Engineer: A tryptophan sits among lysines and arginines on one helix of our target, a bacterial integrase core domain protein. The target sequence is: MPGRVDIDERPEIVELKERFGDLEIDTIIGKNHKGAILTINDRATSRVWIRKLSGKEAIPVAKIAVWALRKVKNLIHTITADNGKEFAKHEEIAQKLEIKFYFCKPYHSWERGANENTNGLIRQYIPKGKDFSEVTNKQIKWIENKLNNRPRKRLGYLTPNEKFKQIINQNSVAFAS

The 63-residue minibinder that serves as the first parent sequence is: DEDEELFKETVEAAGILKKIYIKKGLSKEEVRDKLLVYAQAVLDDADDNKDKFLKMFEKAISQ

Co-folded model of the target and the binder:
């Protein structure tokens, strides 16, 4: 994969999970390779973006990711992914969002534990007996809202949206003072 | 404007995807369905213009 940068080159500040804007991106594949869901998760706040995919083609993944994140473009710093072919357009994502894009080591996808938690939470909101490929765009939007407003133990029972607001307000007050 | 750029990019990428899906042997209806899933996901970020842009997109891909 051209331009691949290994996670070992990722700044250590990302490991602290303190600043907003160090993101993990992944896909959840439906049964029989029918459909997929794109997930993007902020490591510090657990804020999540989820989008329905028709498959794992790199072009739609890149376009959807860039536009999903456009409203926070000035706040994001890094994106980390596994070595999936759906991220072959990572250089376009990095250029348009003005961020650094990193990849987990081959066969070490567990290095991205935050996305695995998000996938489990998403499954909880999917109707019983339904596959990921059967989730509608309306349901995806509803799940995204539910997850971003779900109190998280790691955040002292703040929701991801509340944690994001807290971080942004702290930065604004510190800058002004 | 940013919403206009979003729509232009959505249509441009759909053209490329259509060629890819045709090469994979997908039927005309399967291609249309996949392009609509893609467009719904991207154009969701157009907020109030989403429904307008989806109608315009459907017209653009019916060629």
């Amino acid at each position: 994969m051209p331009g691949r940068v290994d996670i070992d080159e990722r700044p250590e500040i990302v490991e602290l999970k303190e600043r907003f804007g160090d993101l993990e991106i992944d896909t959840i594949i439906g049964k029989n390779h029918k459909g997929a869901i794109l997930t993007i998760n902020d490591r510090a706040t657990s804020r999540v973006w989820i989008r329905k995919l028709s498959g794992k083609e790199a072009i739609p993944v890149a376009k959807i990711a860039v536009w999903a994140l456009r409203k926070v473009k000035n706040l994001i710093h890094t994106i980390t992914a596994d070595n999936g072919k759906e991220f072959a357009k990572h250089e376009e994502i990095a250029q348009k969002l003005e961020i650094k894009f990193y990849f987990c080591k081959p066969y070490h996808s567990w290095e991205r534990g935050a996305n695995e938690n998000t996938n489990g939470l998403i499954r909880q909101y999917i109707p019983k007996g339904k596959d990921f490929s059967e989730v509608t765009n309306k349901q995806i939007k509803w799940i995204e809202n539910k997850l971003n407003n779900r109190p998280r133990k790691r955040l002292g029972y703040l929701t991801p949206n509340e944690k994001f607001k807290q971080i942004i307000n702290q930065n604004s007050v510190a800058f002004a003072s | 404007d940013e919403d206009e750029e979003l729509f232009k990019e959505t249509v441009e990428a759909a053209g490329i995807l259509k060629k890819i899906y045709i090469k994979k042997g997908l039927s005309k209806e399967e291609v249309r369905d996949k392009l609509l899933v893609y467009a719904q996901a991207v154009l969701d970020d157009a907020d109030d213009n989403k429904d307008k842009f989806l109608k315009m997109f459907e017209k653009a891909i019916s060629q």

Analyst: That tryptophan is the target's W67. All structures and effects here come from computation, with no experimental measurement. Edited residues belong to the binder, and the partners they touch to the target.

Engineer: The first round makes E2D, Y21F, K34N and D47L. E2 touches W67 and R70, Y21 and K34 hydrogen-bond to S54, and D47 pairs with K71. What happens?

Analyst: The set is expected to hurt greatly. No reliable binding arrangement emerges, so I can only infer that removing a hydroxyl, a long amine and an acid costs polar contacts.

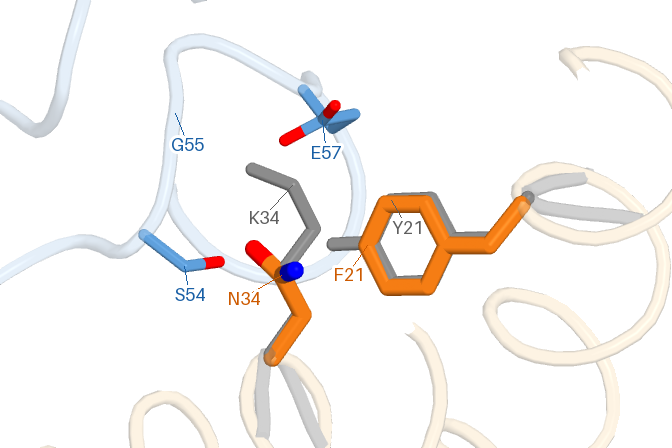
Y21F and K34N are overlaid on the parent pose near target S54 and E57, with old side chains gray, new ones orange and target residues blue. In every panel, a dashed line is a polar contact in that particular model; the text follows the consensus of the predictions, so the two can differ.

Engineer: What about E9V and D45Y? E9 forms salt bridges with K63 and K96, and D45 with R51.

Analyst: They are expected to hurt badly, leaving the binder's placement uncertain. Neither replacement is charged, which probably suits this basic surface poorly.

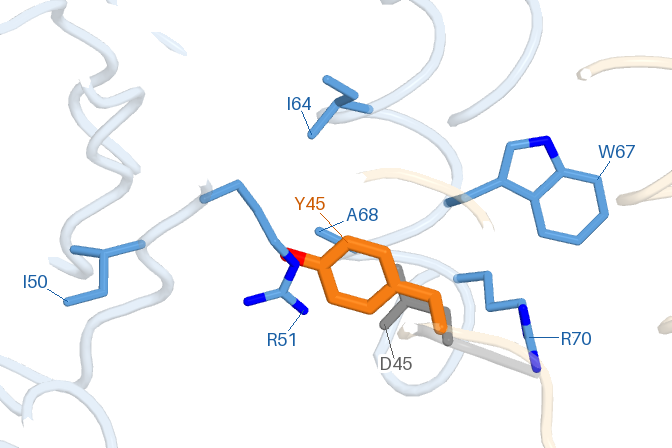
D45Y is overlaid on the parent pose near target R51, W67 and R70.

Engineer: L6D and A46F come next. L6 rests against W67, while A46, in a loop, grazes R70.

Analyst: Expect the pair to hurt severely. There is no dependable complex to inspect, but aspartate is plausibly a poor substitute for leucine against an aromatic ring.

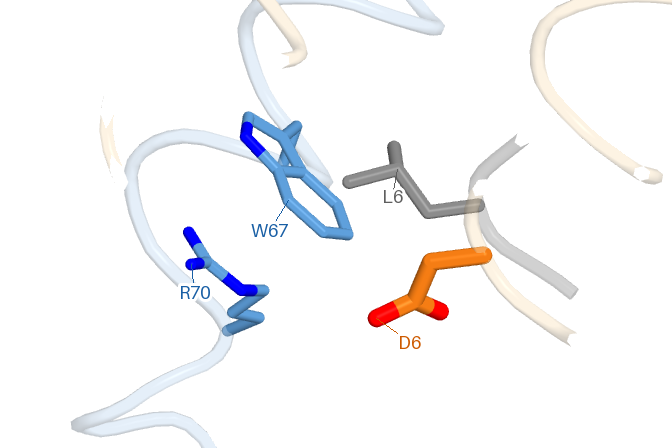
L6D is shown with target W67 and R70.

Engineer: And V37S with D45E, on the binder's second helix? V37 lies against K52 and S54, and D45 pairs with R51.

Analyst: These are expected to hurt heavily, with no clear docking. Serine offers less nonpolar surface, and glutamate's extra length may misplace the charge. Either could be responsible.

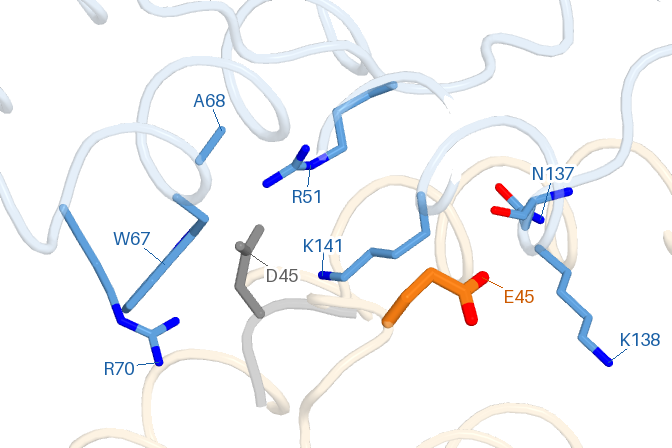
D45E is overlaid on the parent pose near target R51, W67 and R70.

Engineer: How do Y38F and A41F fare? Y38 covers P60, K63 and I64, and A41 also meets I64.

Analyst: Together they are expected to hurt greatly. The complex is unresolved, though a ring replacing alanine's methyl could crowd the interface.

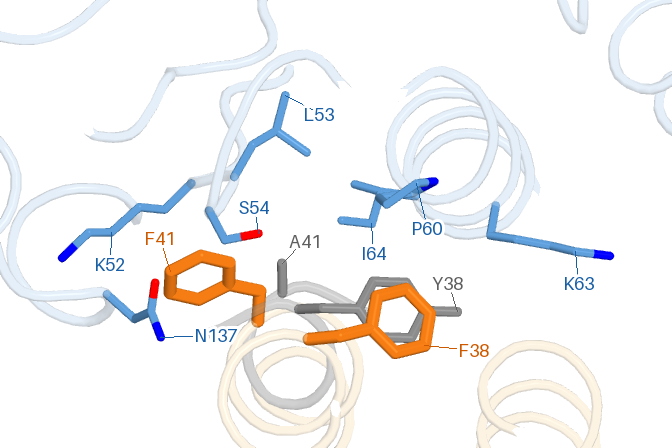
A41F and Y38F appear with target P60, K63 and I64.

Engineer: E4D and T10M change the binder's first helix, where neither old residue steadily touches the target. What follows?

Analyst: They are expected to help greatly, and both enter the parent sequence. D4 makes no steady contact, but M10 reaches K63, I64 and W67. Binder L6 adds V66 and R70, and binder F7 adds W67, although some contacts go, including two salt bridges. Methionine's flexible, nonpolar chain probably fills space threonine cannot reach, but its effect is not isolated.

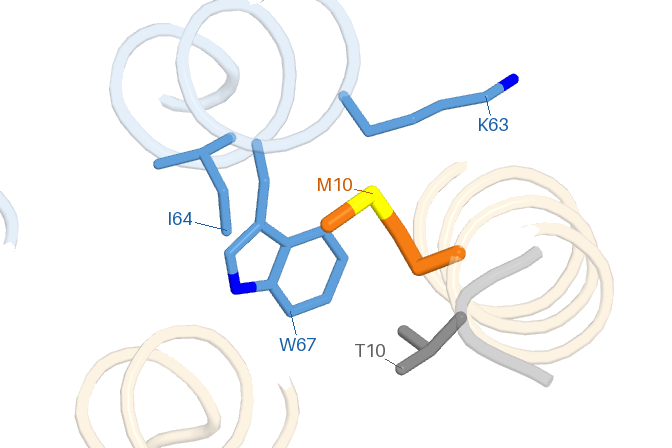
T10M is shown with target K63, I64 and W67.

Engineer: On that parent sequence, what of A13N and I20L? A13 sits against K63, and I20 brushes I59.

Analyst: The combination is expected to hurt badly, and yields no trustworthy placement. Asparagine may be too large or polar for alanine's spot.

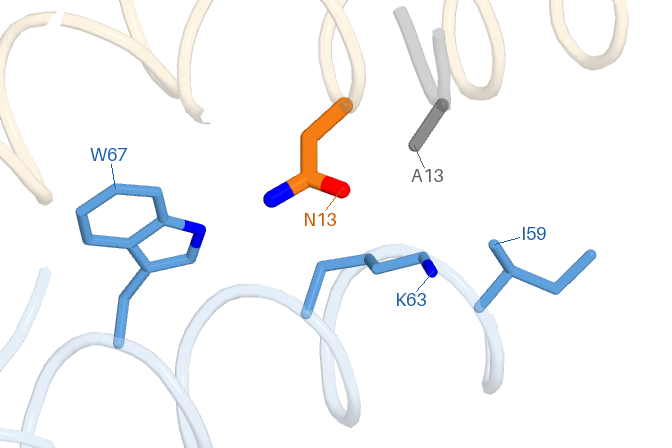
A13N appears with target I59, K63 and W67.

Engineer: Consider D3S, A13F, L17A and K34I. D3 pairs with R70, A13 meets K63, L17 covers I59 and P60, and K34 hydrogen-bonds to the S54 backbone.

Analyst: All told, they are expected to hurt severely. With the geometry uncertain, lost polar bonds, crowding and thinner packing are all candidate causes.

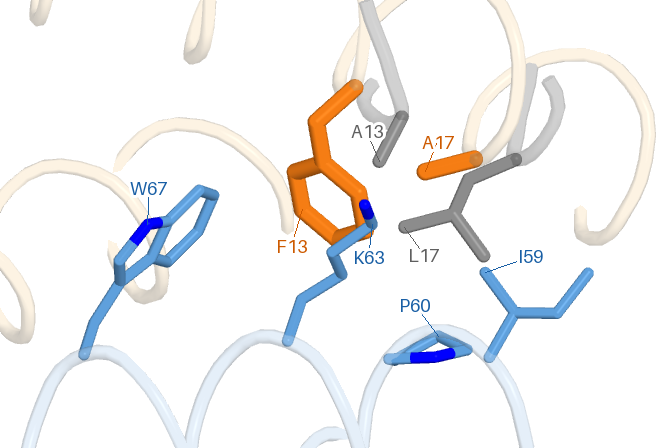
A13F and L17A are shown with target I59, P60 and K63.

Engineer: What about L17V and K24L? L17 lies on I59 and P60, and K24 forms a salt bridge with E57.

Analyst: Expect them to hurt greatly, with no settled complex. Valine may fall short of the nonpolar patch, and leucine cannot pair with an acid.

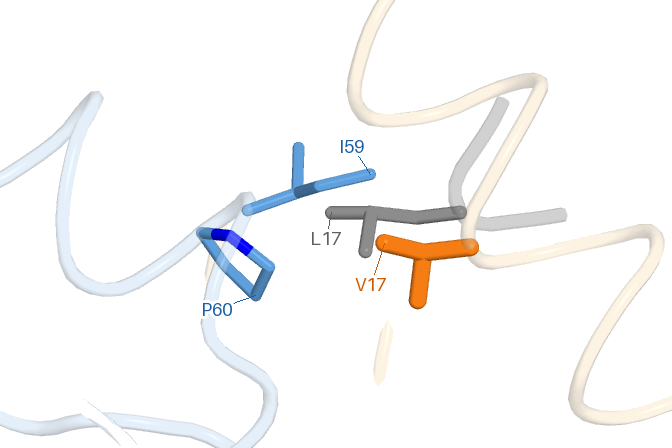
L17V appears with target I59 and P60.

Engineer: Next are E2D, F7Y, M10E and A41F. E2 now pairs with K73, F7 and M10 touch W67, and A41 skims K52, I64 and N137.

Analyst: This round is expected to hurt heavily. No convincing arrangement appears, perhaps because glutamate puts a charge into methionine's nonpolar packing, or because F41 is too bulky.

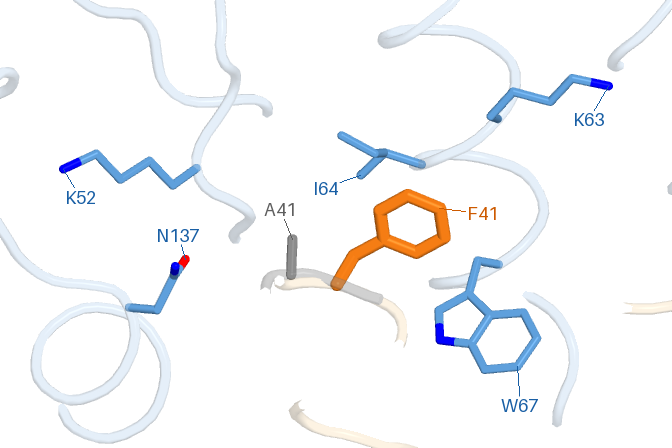
A41F is shown with target K52, I64 and N137.

Engineer: And L6W with K34Q? L6 contacts V66, W67 and R70, while K34 bonds to the S54 backbone.

Analyst: The pair is expected to hurt. W6 keeps the same partners, Q34 touches S54 without the hydrogen bond, and binder M10 and F53 lose I64 and W67 respectively. The missing bond or the larger ring could explain it.

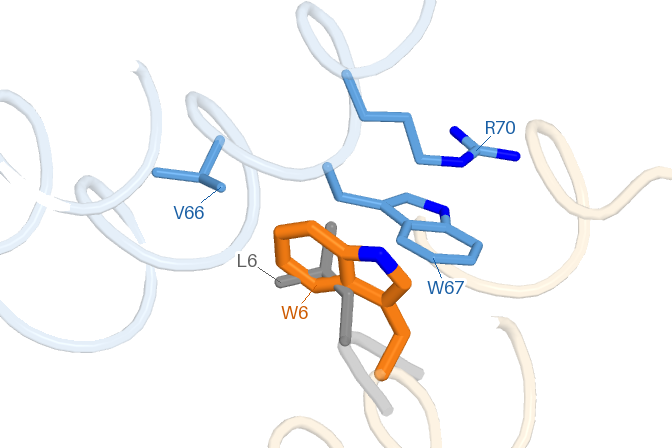
L6W appears with target V66, W67 and R70.

Engineer: How about F7M, A13T, Q40A and F53M? Both phenylalanines lean on W67, A13 on K63, and Q40 on N137.

Analyst: They are expected to hurt badly. Neither methionine holds a steady contact, T13 and A40 only graze the target, and binder D3 and L6 lose R70. Despite some gains elsewhere, looser packing around target W67 is a likely cause.

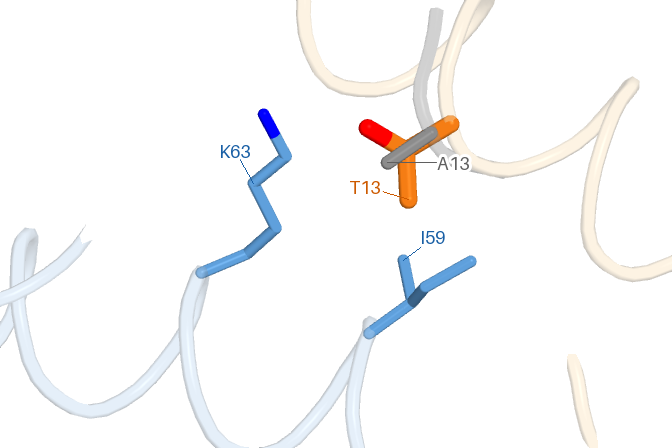
A13T is shown with target I59 and K63.

Engineer: Take A13D, I16V, K34E and F53Y. A13 meets K63, I16 brushes I59, K34 bonds to S54, and F53 touches W67.

Analyst: These are expected to hurt severely, and the binder finds no reliable position. Extra acids apparently do not suit every spot: glutamate cannot donate lysine's hydrogen bond and might repel target E57.

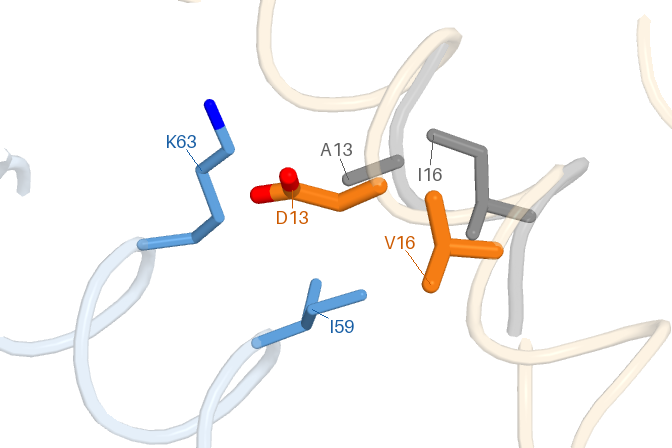
A13D and I16V are overlaid on the parent pose near target I59 and K63.

Engineer: What do K34L and D47S do? K34 bonds to the S54 backbone, and D47 reaches K71 from a loop.

Analyst: Expect them to hurt greatly. The docking is uncertain, but both edits remove a charged group, probably sacrificing those links.

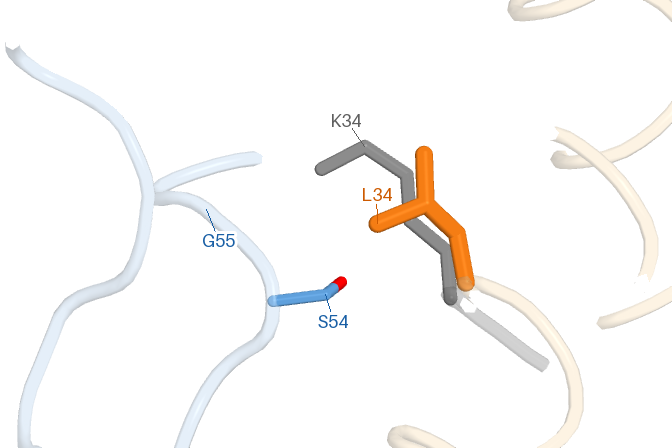
K34L appears with target S54 and G55.

Engineer: And K19R with Y38F? K19 has no steady partner, while Y38 rests on P60 and I64.

Analyst: This pair is expected to help, and joins the parent sequence. R19 has no steady contact either, F38 adds K63, and binder Y21 gains a hydrogen bond to E57. Dropping the hydroxyl may suit this largely nonpolar patch, which would point to A41F as the trouble in round five.

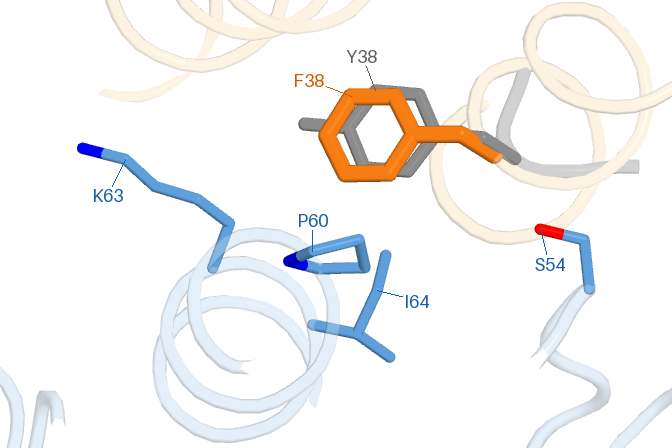
Y38F is shown with target P60, K63 and I64.

Engineer: What about F38Y and D47N? F38 covers P60, K63 and I64, and D47 now pairs with R70 and K71.

Analyst: They are expected to hurt heavily, leaving no credible complex. Earlier parent sequences tolerate that tyrosine, so I suspect the lost loop charge.

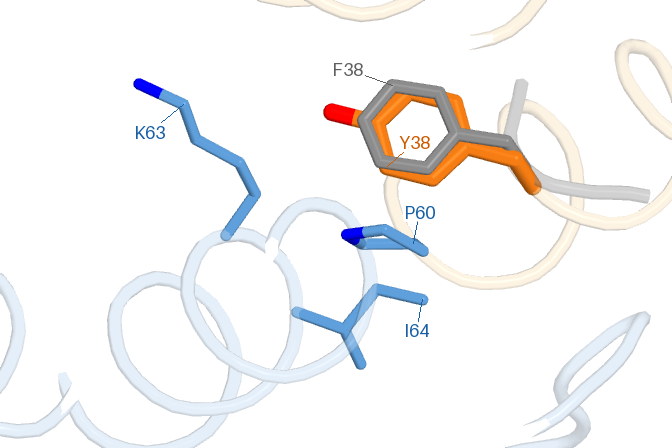
F38Y appears with target P60, K63 and I64.

Engineer: Next come D3E, L26Y, K50S and F53R. D3 pairs with R70, and the others now lack steady target contacts.

Analyst: The set is expected to help, and all four pass into the parent sequence. E3 keeps the salt bridge and also lies against W67, while the others still have no steady partner. Glutamate's added reach is a plausible reason, though the other edits may contribute.

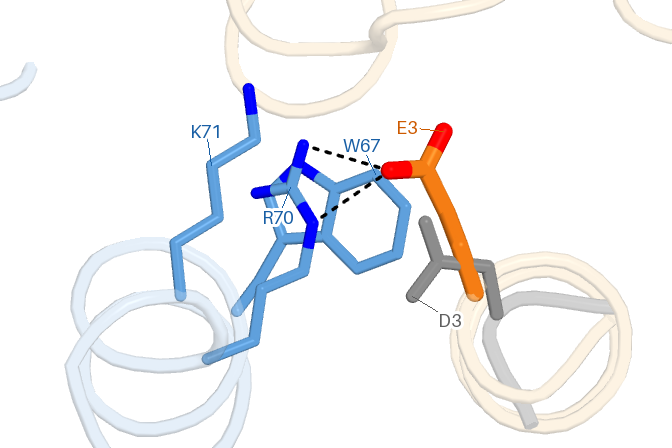
D3E is shown with target W67, R70 and K71.

Engineer: How do Y21H and D44H fare? Y21 hydrogen-bonds to E57, and D44 has a backbone hydrogen bond with K141.

Analyst: They are expected to make little difference, so the parent sequence stays. H21 only skims E57, while H44 hydrogen-bonds to R51 and E144. Binder K34 and D45 lose salt bridges to E57 and R51, so gains and losses may cancel.

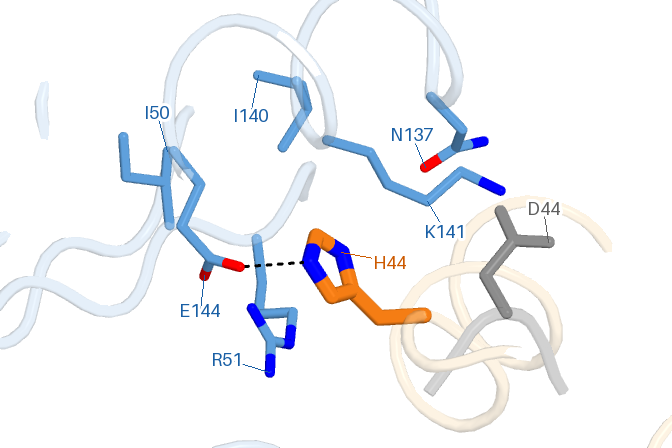
D44H appears with target R51, K141 and E144.

Engineer: Which design comes out best?

Analyst: The one carrying D3E, E4D, T10M, K19R, L26Y, Y38F, K50S and F53R, which together are expected to help greatly over the start: DEEDELFKEMVEAAGILKRIYIKKGYSKEEVRDKLLVFAQAVLDDADDNSDKRLKMFEKAISQ

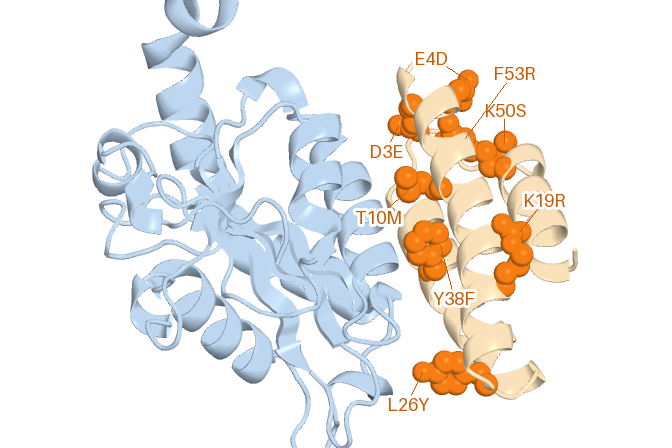
The final complex shows the target in pale blue and the binder in pale orange, with side chains changed from the start as orange spheres.

Engineer: What does this target want from a binder?

Analyst: The predictions favor nonpolar packing bordered by acids. Binder L6, F7, M10 and V42 surround target W67, while binder L17 and F38 cover the patch from I59 to I64. At the edges, binder E3, E9, D45 and D47 supply negative charges for target R70, K96, R51 and K71. Binder Y21 and K34 offer a hydroxyl and a positive charge to target E57, and binder V37 lies along target K52 to S54.

The predictions also favor keeping binder positions 13 and 41 small, and avoiding charges at 6 and 10, neutral replacements for those acids, or the loss of binder K34. Since the edits come in groups, each single-position preference remains an inference.